# Editing a nanobody against a DUF5666 protein

The starting design was a 121-residue nanobody modelled against a DUF5666 domain-containing protein from Methylobacteriaceae.

Target sequence: MKPSILALALVLALPVAANAQGHSHKGPNGGELVDVAGGHAEFVDTPTEIALHLSDEDGKPVSAKGATGKATILSGGKTETVDLAPTGTKLAGALTKPLASGDKVVVSARTADGRKIQVRHVER

Starting nanobody: QVQLVESGGALVQPGGSLRLSCAASGFTFSSYVMRWYRQAPGKEREWVAGISRSSSIILYEDSVKGRFTISRDDARNTVYLQMNSLKPEDTAVYYCAKLGRPGDPGGKLYWGQGTQVTVSS

The predicted pose of the binder on its target:
Amino acid sequence: MKPSILALALVLALPVAANAQGHSHKGPNGGELVDVAGGHAEFVDTPTEIALHLSDEDGKPVSAKGATGKATILSGGKTETVDLAPTGTKLAGALTKPLASGDKVVVSARTADGRKIQVRHVER
Amino acid sequence: QVQLVESGGALVQPGGSLRLSCAASGFTFSSYVMRWYRQAPGKEREWVAGISRSSSIILYEDSVKGRFTISRDDARNTVYLQMNSLKPEDTAVYYCAKLGRPGDPGGKLYWGQGTQVTVSS
């Protein structure tokens, strides 16, 4: 049995619906683009990092300066947290291990102007 | 520029122990996540262990958990892998790796030259 639905945040109306419908809309950085309050966020992972790219309602990248974020990763029954730091138009953090197939990630972020963002991802 | 030099690989009997070292230079060592990987003949390079900045997060691949210990000494710019209870399936070239910075293109890993560990019956 996979992780419980209880891992979902209380702001279920947006992130759950977006994730449940498509297994993604591709963003300009090759990742999973979702609608969030005040714009868009795009989740991207590589063997070494995870990132959340920020854009406005028109899809234009916006500065991540002053934003904060944290990713929580559930992998093989263990939880790891990764602090995400602003760099250019994304929040990014280094992975202590590569994501494995089936790993679940929840990103919680706050933009400098106070928007709260939650994005969920399941690594294929 | 970035240099990682592994050492300590040897031929050992099953059940034996080795300590690998990776001396790092050309970057601010304490600011980066470090990992160990290994590559057995004919296989892809696989992640073995990782250690975060300040050693607050330490993770192991399942097959080495309880036998291997990763550690770092930021004052000496060195990451270690203590390998106990070695098995023939641990035979591989072991590589230390530095992760790139946030914002680096494409999720870069910087590799050392590797050190050979051979566990023979």

All structures, and every verdict on whether binding rose, fell or held, were computed rather than measured. Numbering runs sequentially along each chain, without an antibody scheme.

The nanobody sat across target strands and two loops. From CDR1, Arg35 hydrogen-bonded to the backbone of target Pro47, Leu95 and Thr96. Framework Trp47 lay against target Lys97 and Pro98, CDR2 covered Thr96, and CDR3 reached Thr48 and Ala92. Each mutant was compared with the current lead, initially this design.

## Ile57Ser and Leu59Lys

In CDR2, Ile57 touched target Glu80 and Thr96, while Leu59 touched Thr96 and Lys97. The double mutant was predicted to finish far behind the current lead, with no reliable pose. Lost hydrophobic contact or a new positive charge near target Lys97 may have been responsible.

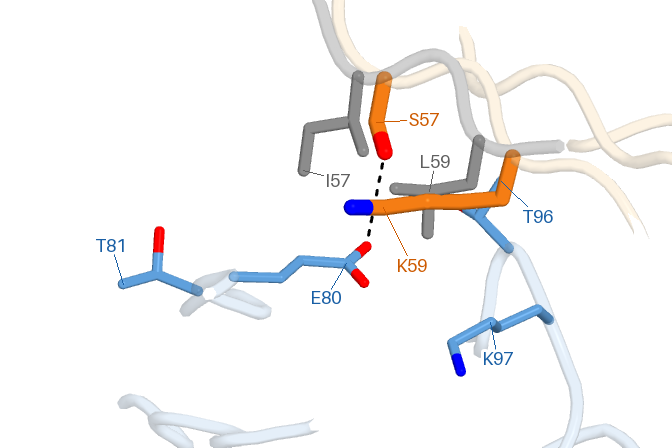
Ile57Ser and Leu59Lys near target Glu80, Thr96 and Lys97, with old side chains gray, new ones orange and target residues blue. Here and below, any dashes link polar atoms that lie close in one sampled model; the description keeps to bonds found in a majority of the models.

## Val33Pro and Leu99Val

CDR1's Val33 grazed target Ala94, Leu95 and Thr96, and CDR3's Leu99 rested on Thr48. In the model, this mutant performed much worse than the current lead, and its placement was uncertain. Proline may have distorted the backbone, or valine may have lacked reach.

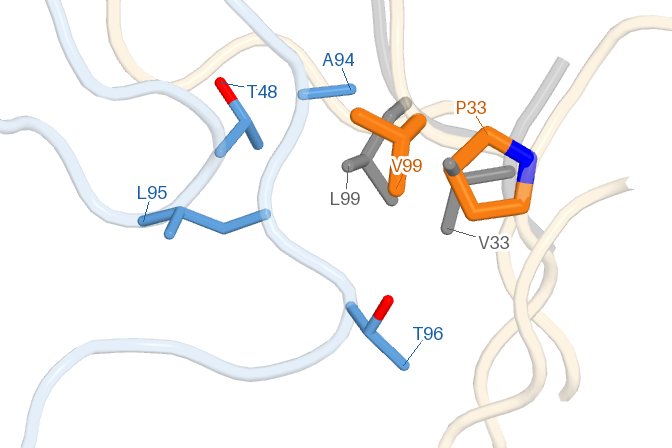
Val33Pro and Leu99Val near target Thr48 and Ala94 through Thr96.

## Gly50Ile and Ile57Phe

Within CDR2, Gly50 brushed target Thr96, and Ile57 met Glu80 and Thr96. Predicted affinity after these edits turned out far lower. No convincing complex emerged, perhaps because the added bulk crowded the interface.

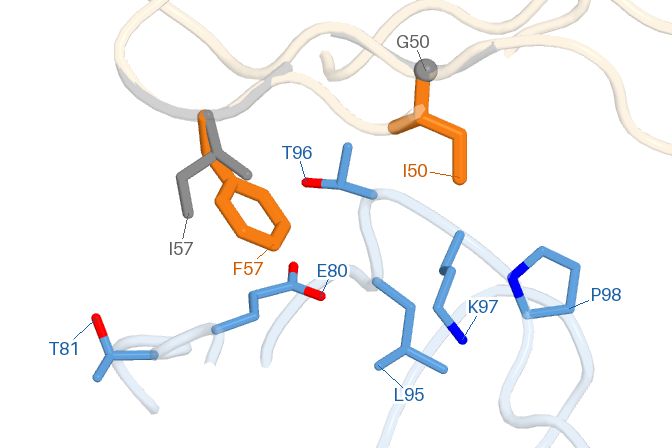
Gly50Ile and Ile57Phe, laid onto the earlier pose, near target Glu80 and Thr96.

## Val33Thr

Threonine replaced Val33, which skimmed target Ala94, Leu95 and Thr96. Versus the current lead, the mutant was predicted to bind about equally well, and it was not kept. Threonine made the same faint contacts, probably because it resembles valine in size and branching.

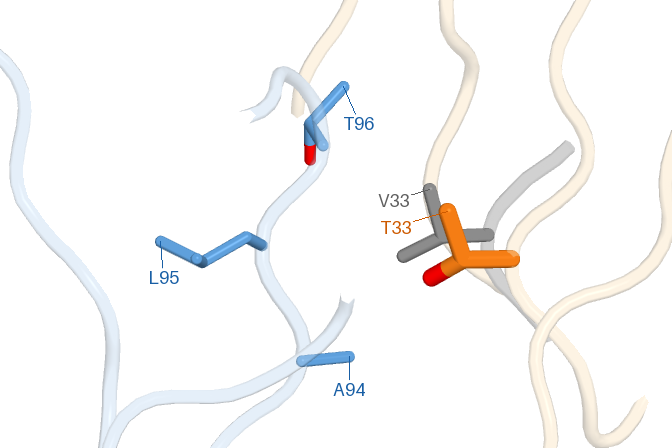
Val33Thr beside target Ala94, Leu95 and Thr96.

## Pro102Ile

CDR3's Pro102 leaned on target Ala92. Taken alone, Pro102Ile appeared to favor modelled binding, and this mutant became the current lead.

Isoleucine covered target Ala92, Gly93 and Ala94, whose small size plausibly left room for a branched hydrophobic group against the strand. The gain came despite Arg35 losing contact with target Pro98 and Gly107 losing a backbone hydrogen bond to target Thr48.

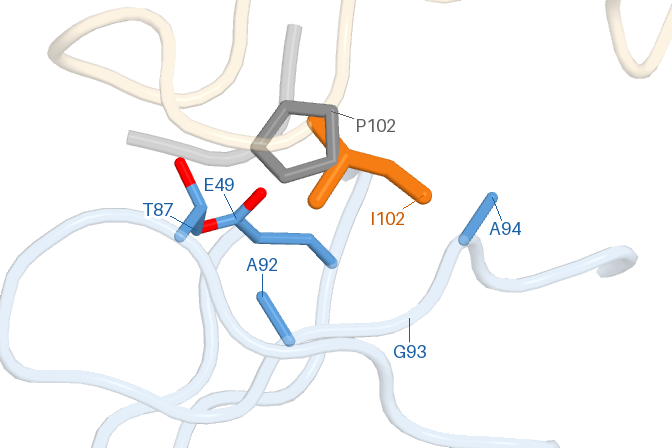
Pro102Ile beside target Ala92, Gly93 and Ala94.

## Leu99Pro and Ile102Pro

Leu99 contacted target Thr48, and Ile102 spanned Ala92 through Ala94. With proline at both positions, the mutant was expected to trail the current lead badly. It had no dependable pose. Since Ile102Pro merely restored the starting residue, suspicion fell on Pro99, which may have reshaped CDR3.

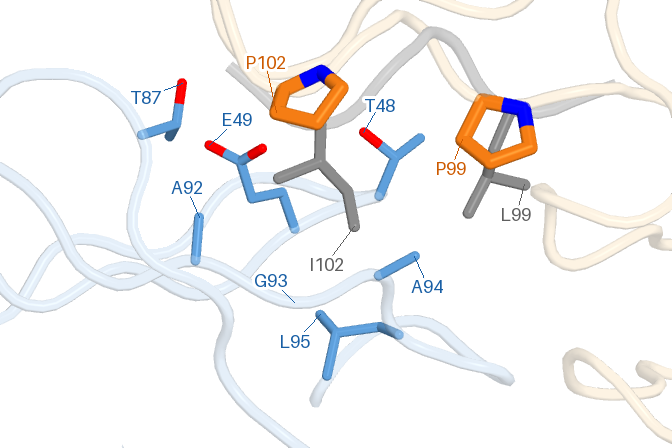
Leu99Pro and Ile102Pro near target Thr48 and Ala92 through Leu95.

## Leu99Asn and Ile102Pro

These edits again replaced the side chains facing target Thr48 and Ala92 through Ala94. The mutant's computed performance was far worse than the current lead's.

Asn99 still touched target Thr48 and hydrogen-bonded to the Thr48 and Leu95 backbones, while Pro102 met Gly93 and Ala94. The new bonds may not have repaid the cost of stripping water from asparagine, and losing Ile102 probably contributed.

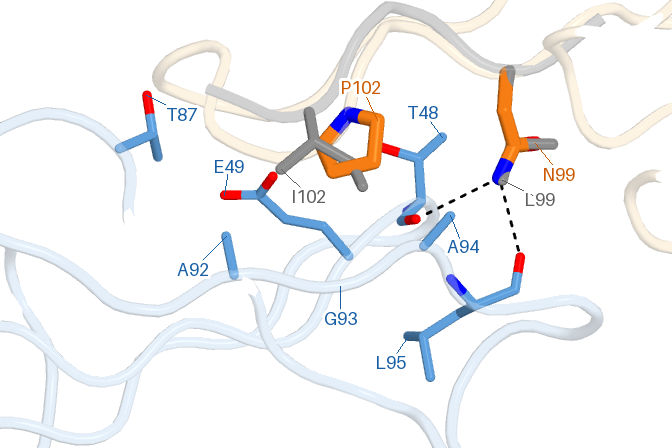
Leu99Asn and Ile102Pro near target Thr48, Gly93, Ala94 and Leu95.

## Arg35Lys

Arg35 bonded to the backbone of target Pro47, Leu95 and Thr96 and lay against Lys97. Predicted affinity fell sharply with lysine, and no trustworthy pose remained. Positive charge alone seemed insufficient, since lysine lacks arginine's broad, flat array of hydrogen-bond donors.

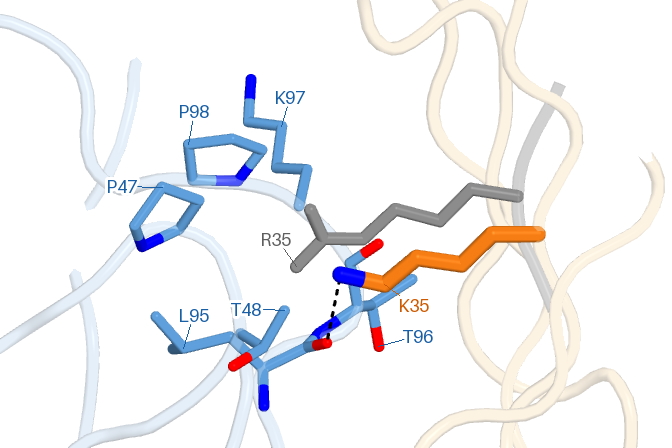
Arg35Lys near target Pro47, Leu95, Thr96 and Lys97.

## Ile102Gln and Gly107Leu

Ile102 covered target Ala92 through Ala94, while Gly107 lightly touched Thr46 through Thr48. This mutant was predicted to bind much more weakly than the current lead.

Gln102 contacted target Gly93 and bonded to the Asp83 backbone. Leu107 met target Thr48, Glu49 and Ala94, bonding to Thr48 through its own backbone, but Gly103 lost a backbone hydrogen bond to target Glu49. That loss and the missing isoleucine may have outweighed the additions.

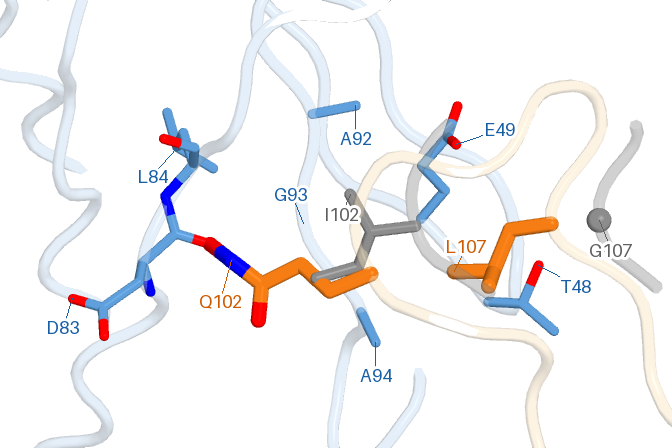
Ile102Gln and Gly107Leu, with the old binder laid onto the new pose, near target Thr48, Glu49, Asp83 and Gly93.

## Arg35Glu and Leu109Tyr

Arg35 bridged the two target loops, and CDR3's Leu109 sat against target Thr48. Together, the edits appeared to strongly disfavor modelled binding, leaving the pose unresolved. Glutamate cannot donate arginine's hydrogen bonds, a likely cause, although tyrosine's share was unknown.

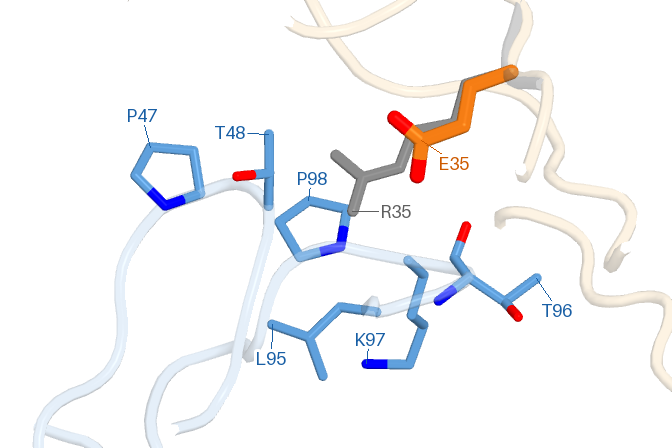
Arg35Glu, laid onto the earlier pose, near target Pro47, Leu95 and Thr96.

## Ile57Ser and Gly106Thr

Ile57 rested against target Glu80 and Thr96, whereas CDR3's Gly106 had no consistent partner. The mutant was predicted to come out ahead and became the current lead, carrying both edits alongside Pro102Ile.

Ser57 only grazed target Thr96, and Thr106 made no lasting contact, but Gly103 gained a backbone hydrogen bond to target Lys90. Threonine may have steadied CDR3, though neither edit was tested alone. The result also suggested that Leu59Lys had been the first mutant's main problem.

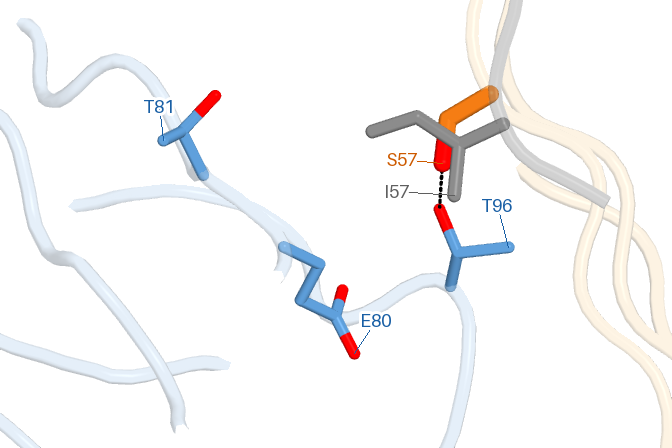
Ile57Ser near target Glu80, Thr81 and Thr96.

## Arg35Ser

Arg35 still held the backbone of target Pro47, Leu95 and Thr96. The serine mutant performed far worse than the current lead in the predictions and lacked a clear pose. Serine can donate a hydrogen bond but was probably too short to bridge the loops.

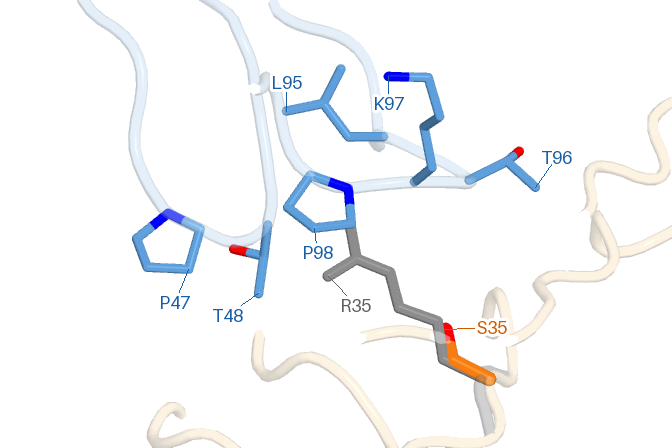
Arg35Ser, laid onto the earlier pose, near target Pro47, Leu95 and Thr96.

## Arg35Gln

Glutamine next replaced the arginine linking those three target residues. Computed affinity turned out much lower, with no credible placement. Although longer than serine, glutamine likely still offered too little reach and too few donors.

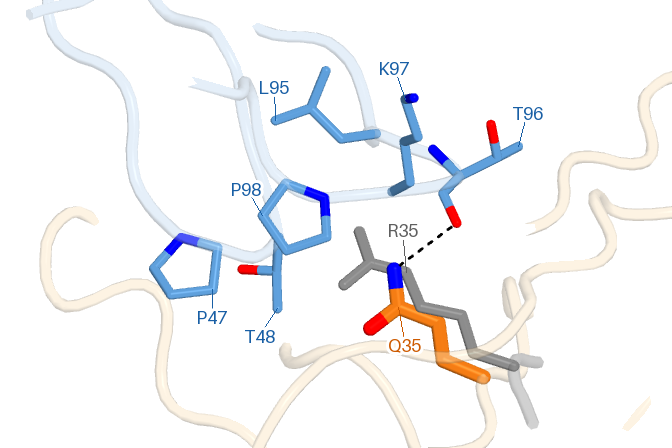
Arg35Gln near target Pro47, Leu95 and Thr96.

## Val33Phe

Val33 remained in only glancing contact with target Ala94, Leu95 and Thr96. Versus the current lead, Val33Phe was predicted to bind better, and it was carried forward. The ring settled against all three residues, apparently filling space that valine and threonine had left open.

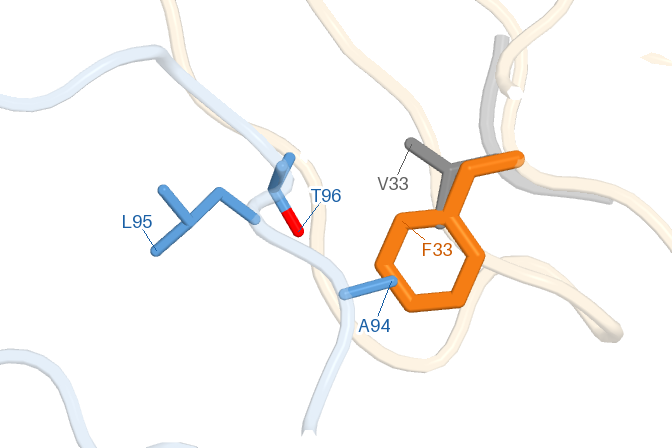
Val33Phe beside target Ala94, Leu95 and Thr96.

## Phe33Gly and Lys108Leu

Phe33 covered target Ala94 through Thr96, while CDR3's Lys108 just reached target Thr48. As a pair, the edits appeared to weaken predicted binding greatly.

Gly33 made no stable contact, Leu108 stayed marginal, and Ile102 lost target Ala94, although Ser57 gained a hydrogen bond to target Glu80. Removing the ring was the likelier cause, but it was not isolated.

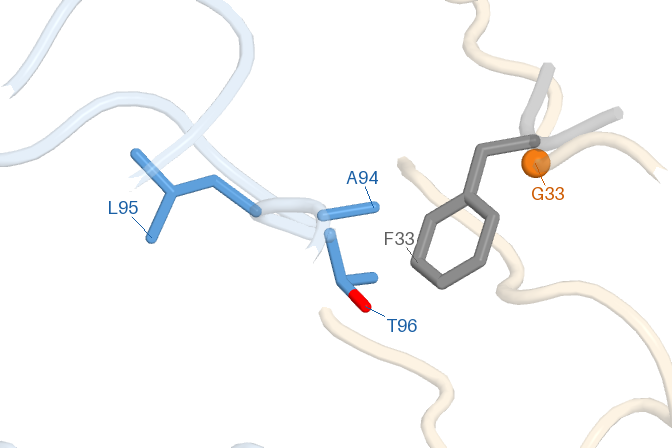
Phe33Gly beside target Ala94, Leu95 and Thr96.

## Arg35Glu

This time, glutamate alone replaced the arginine bonded to target Pro47, Leu95 and Thr96. The mutant was expected to land far behind the current lead and yielded no reliable complex. Its negative charge would probably have faced backbone oxygens that needed a donor.

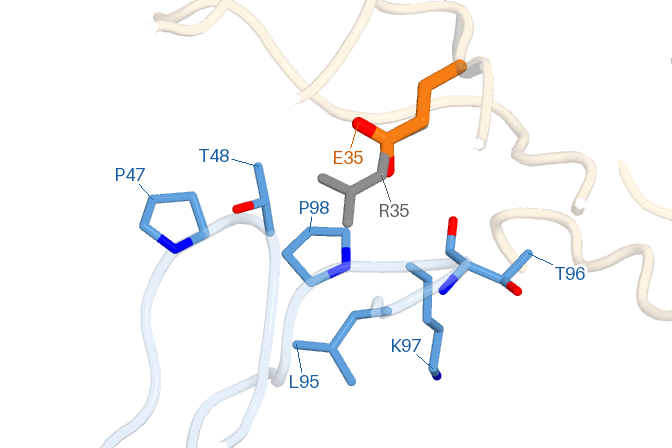
Arg35Glu, laid onto the earlier pose, near target Pro47 and Leu95 through Pro98.

## Arg35Thr and Leu99Asp

Arg35 tied the target loops together, with Leu99 against target Thr48. The modelled mutant fared much worse than the current lead, and its pose was uncertain. Threonine likely could not span the loops, while aspartate put a charge where a hydrophobic contact had been.

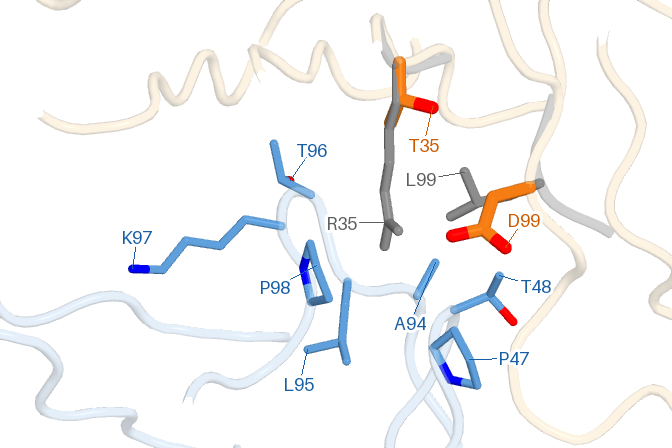
Arg35Thr and Leu99Asp, laid onto the earlier pose, near target Pro47, Thr48, Leu95 and Thr96.

## Val33Phe, Ile57Ser, Pro102Ile and Gly106Thr together

The best design carried these four edits. It was predicted to bind far better than the start, with a confidently modelled interface.

Final nanobody: QVQLVESGGALVQPGGSLRLSCAASGFTFSSYFMRWYRQAPGKEREWVAGISRSSSSILYEDSVKGRFTISRDDARNTVYLQMNSLKPEDTAVYYCAKLGRIGDPTGKLYWGQGTQVTVSS

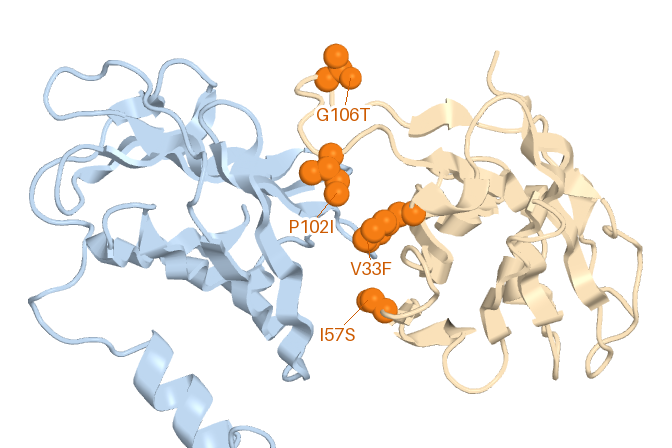
The final complex, with the target pale blue, the binder pale orange and side chains that differ from the start as orange spheres.

## What this target wants

Above all, the predictions favored arginine at binder position 35, bonding to the backbone of both target loops. They also favored hydrophobic cover: an aromatic ring at 33 over target Ala94 through Thr96, isoleucine at 102 over Ala92 and Ala94, and probably leucine at 99 against Thr48.

Binder Trp47, Leu59 and Leu109 supplied further packing, and the Gly103 backbone bonded to target Glu49 and Lys90. Ser57 hydrogen-bonded to target Thr96 in the final model, but its support came only in combination with Thr106.

The predictions argued against replacing Arg35, even with lysine. Less directly, paired edits warned against glycine or proline at 33, shorter or polar residues at 99, lysine at 59, and added bulk at 50 and 57. Extra hydrogen bonds did not ensure better predicted binding when hydrophobic contact was lost along the way.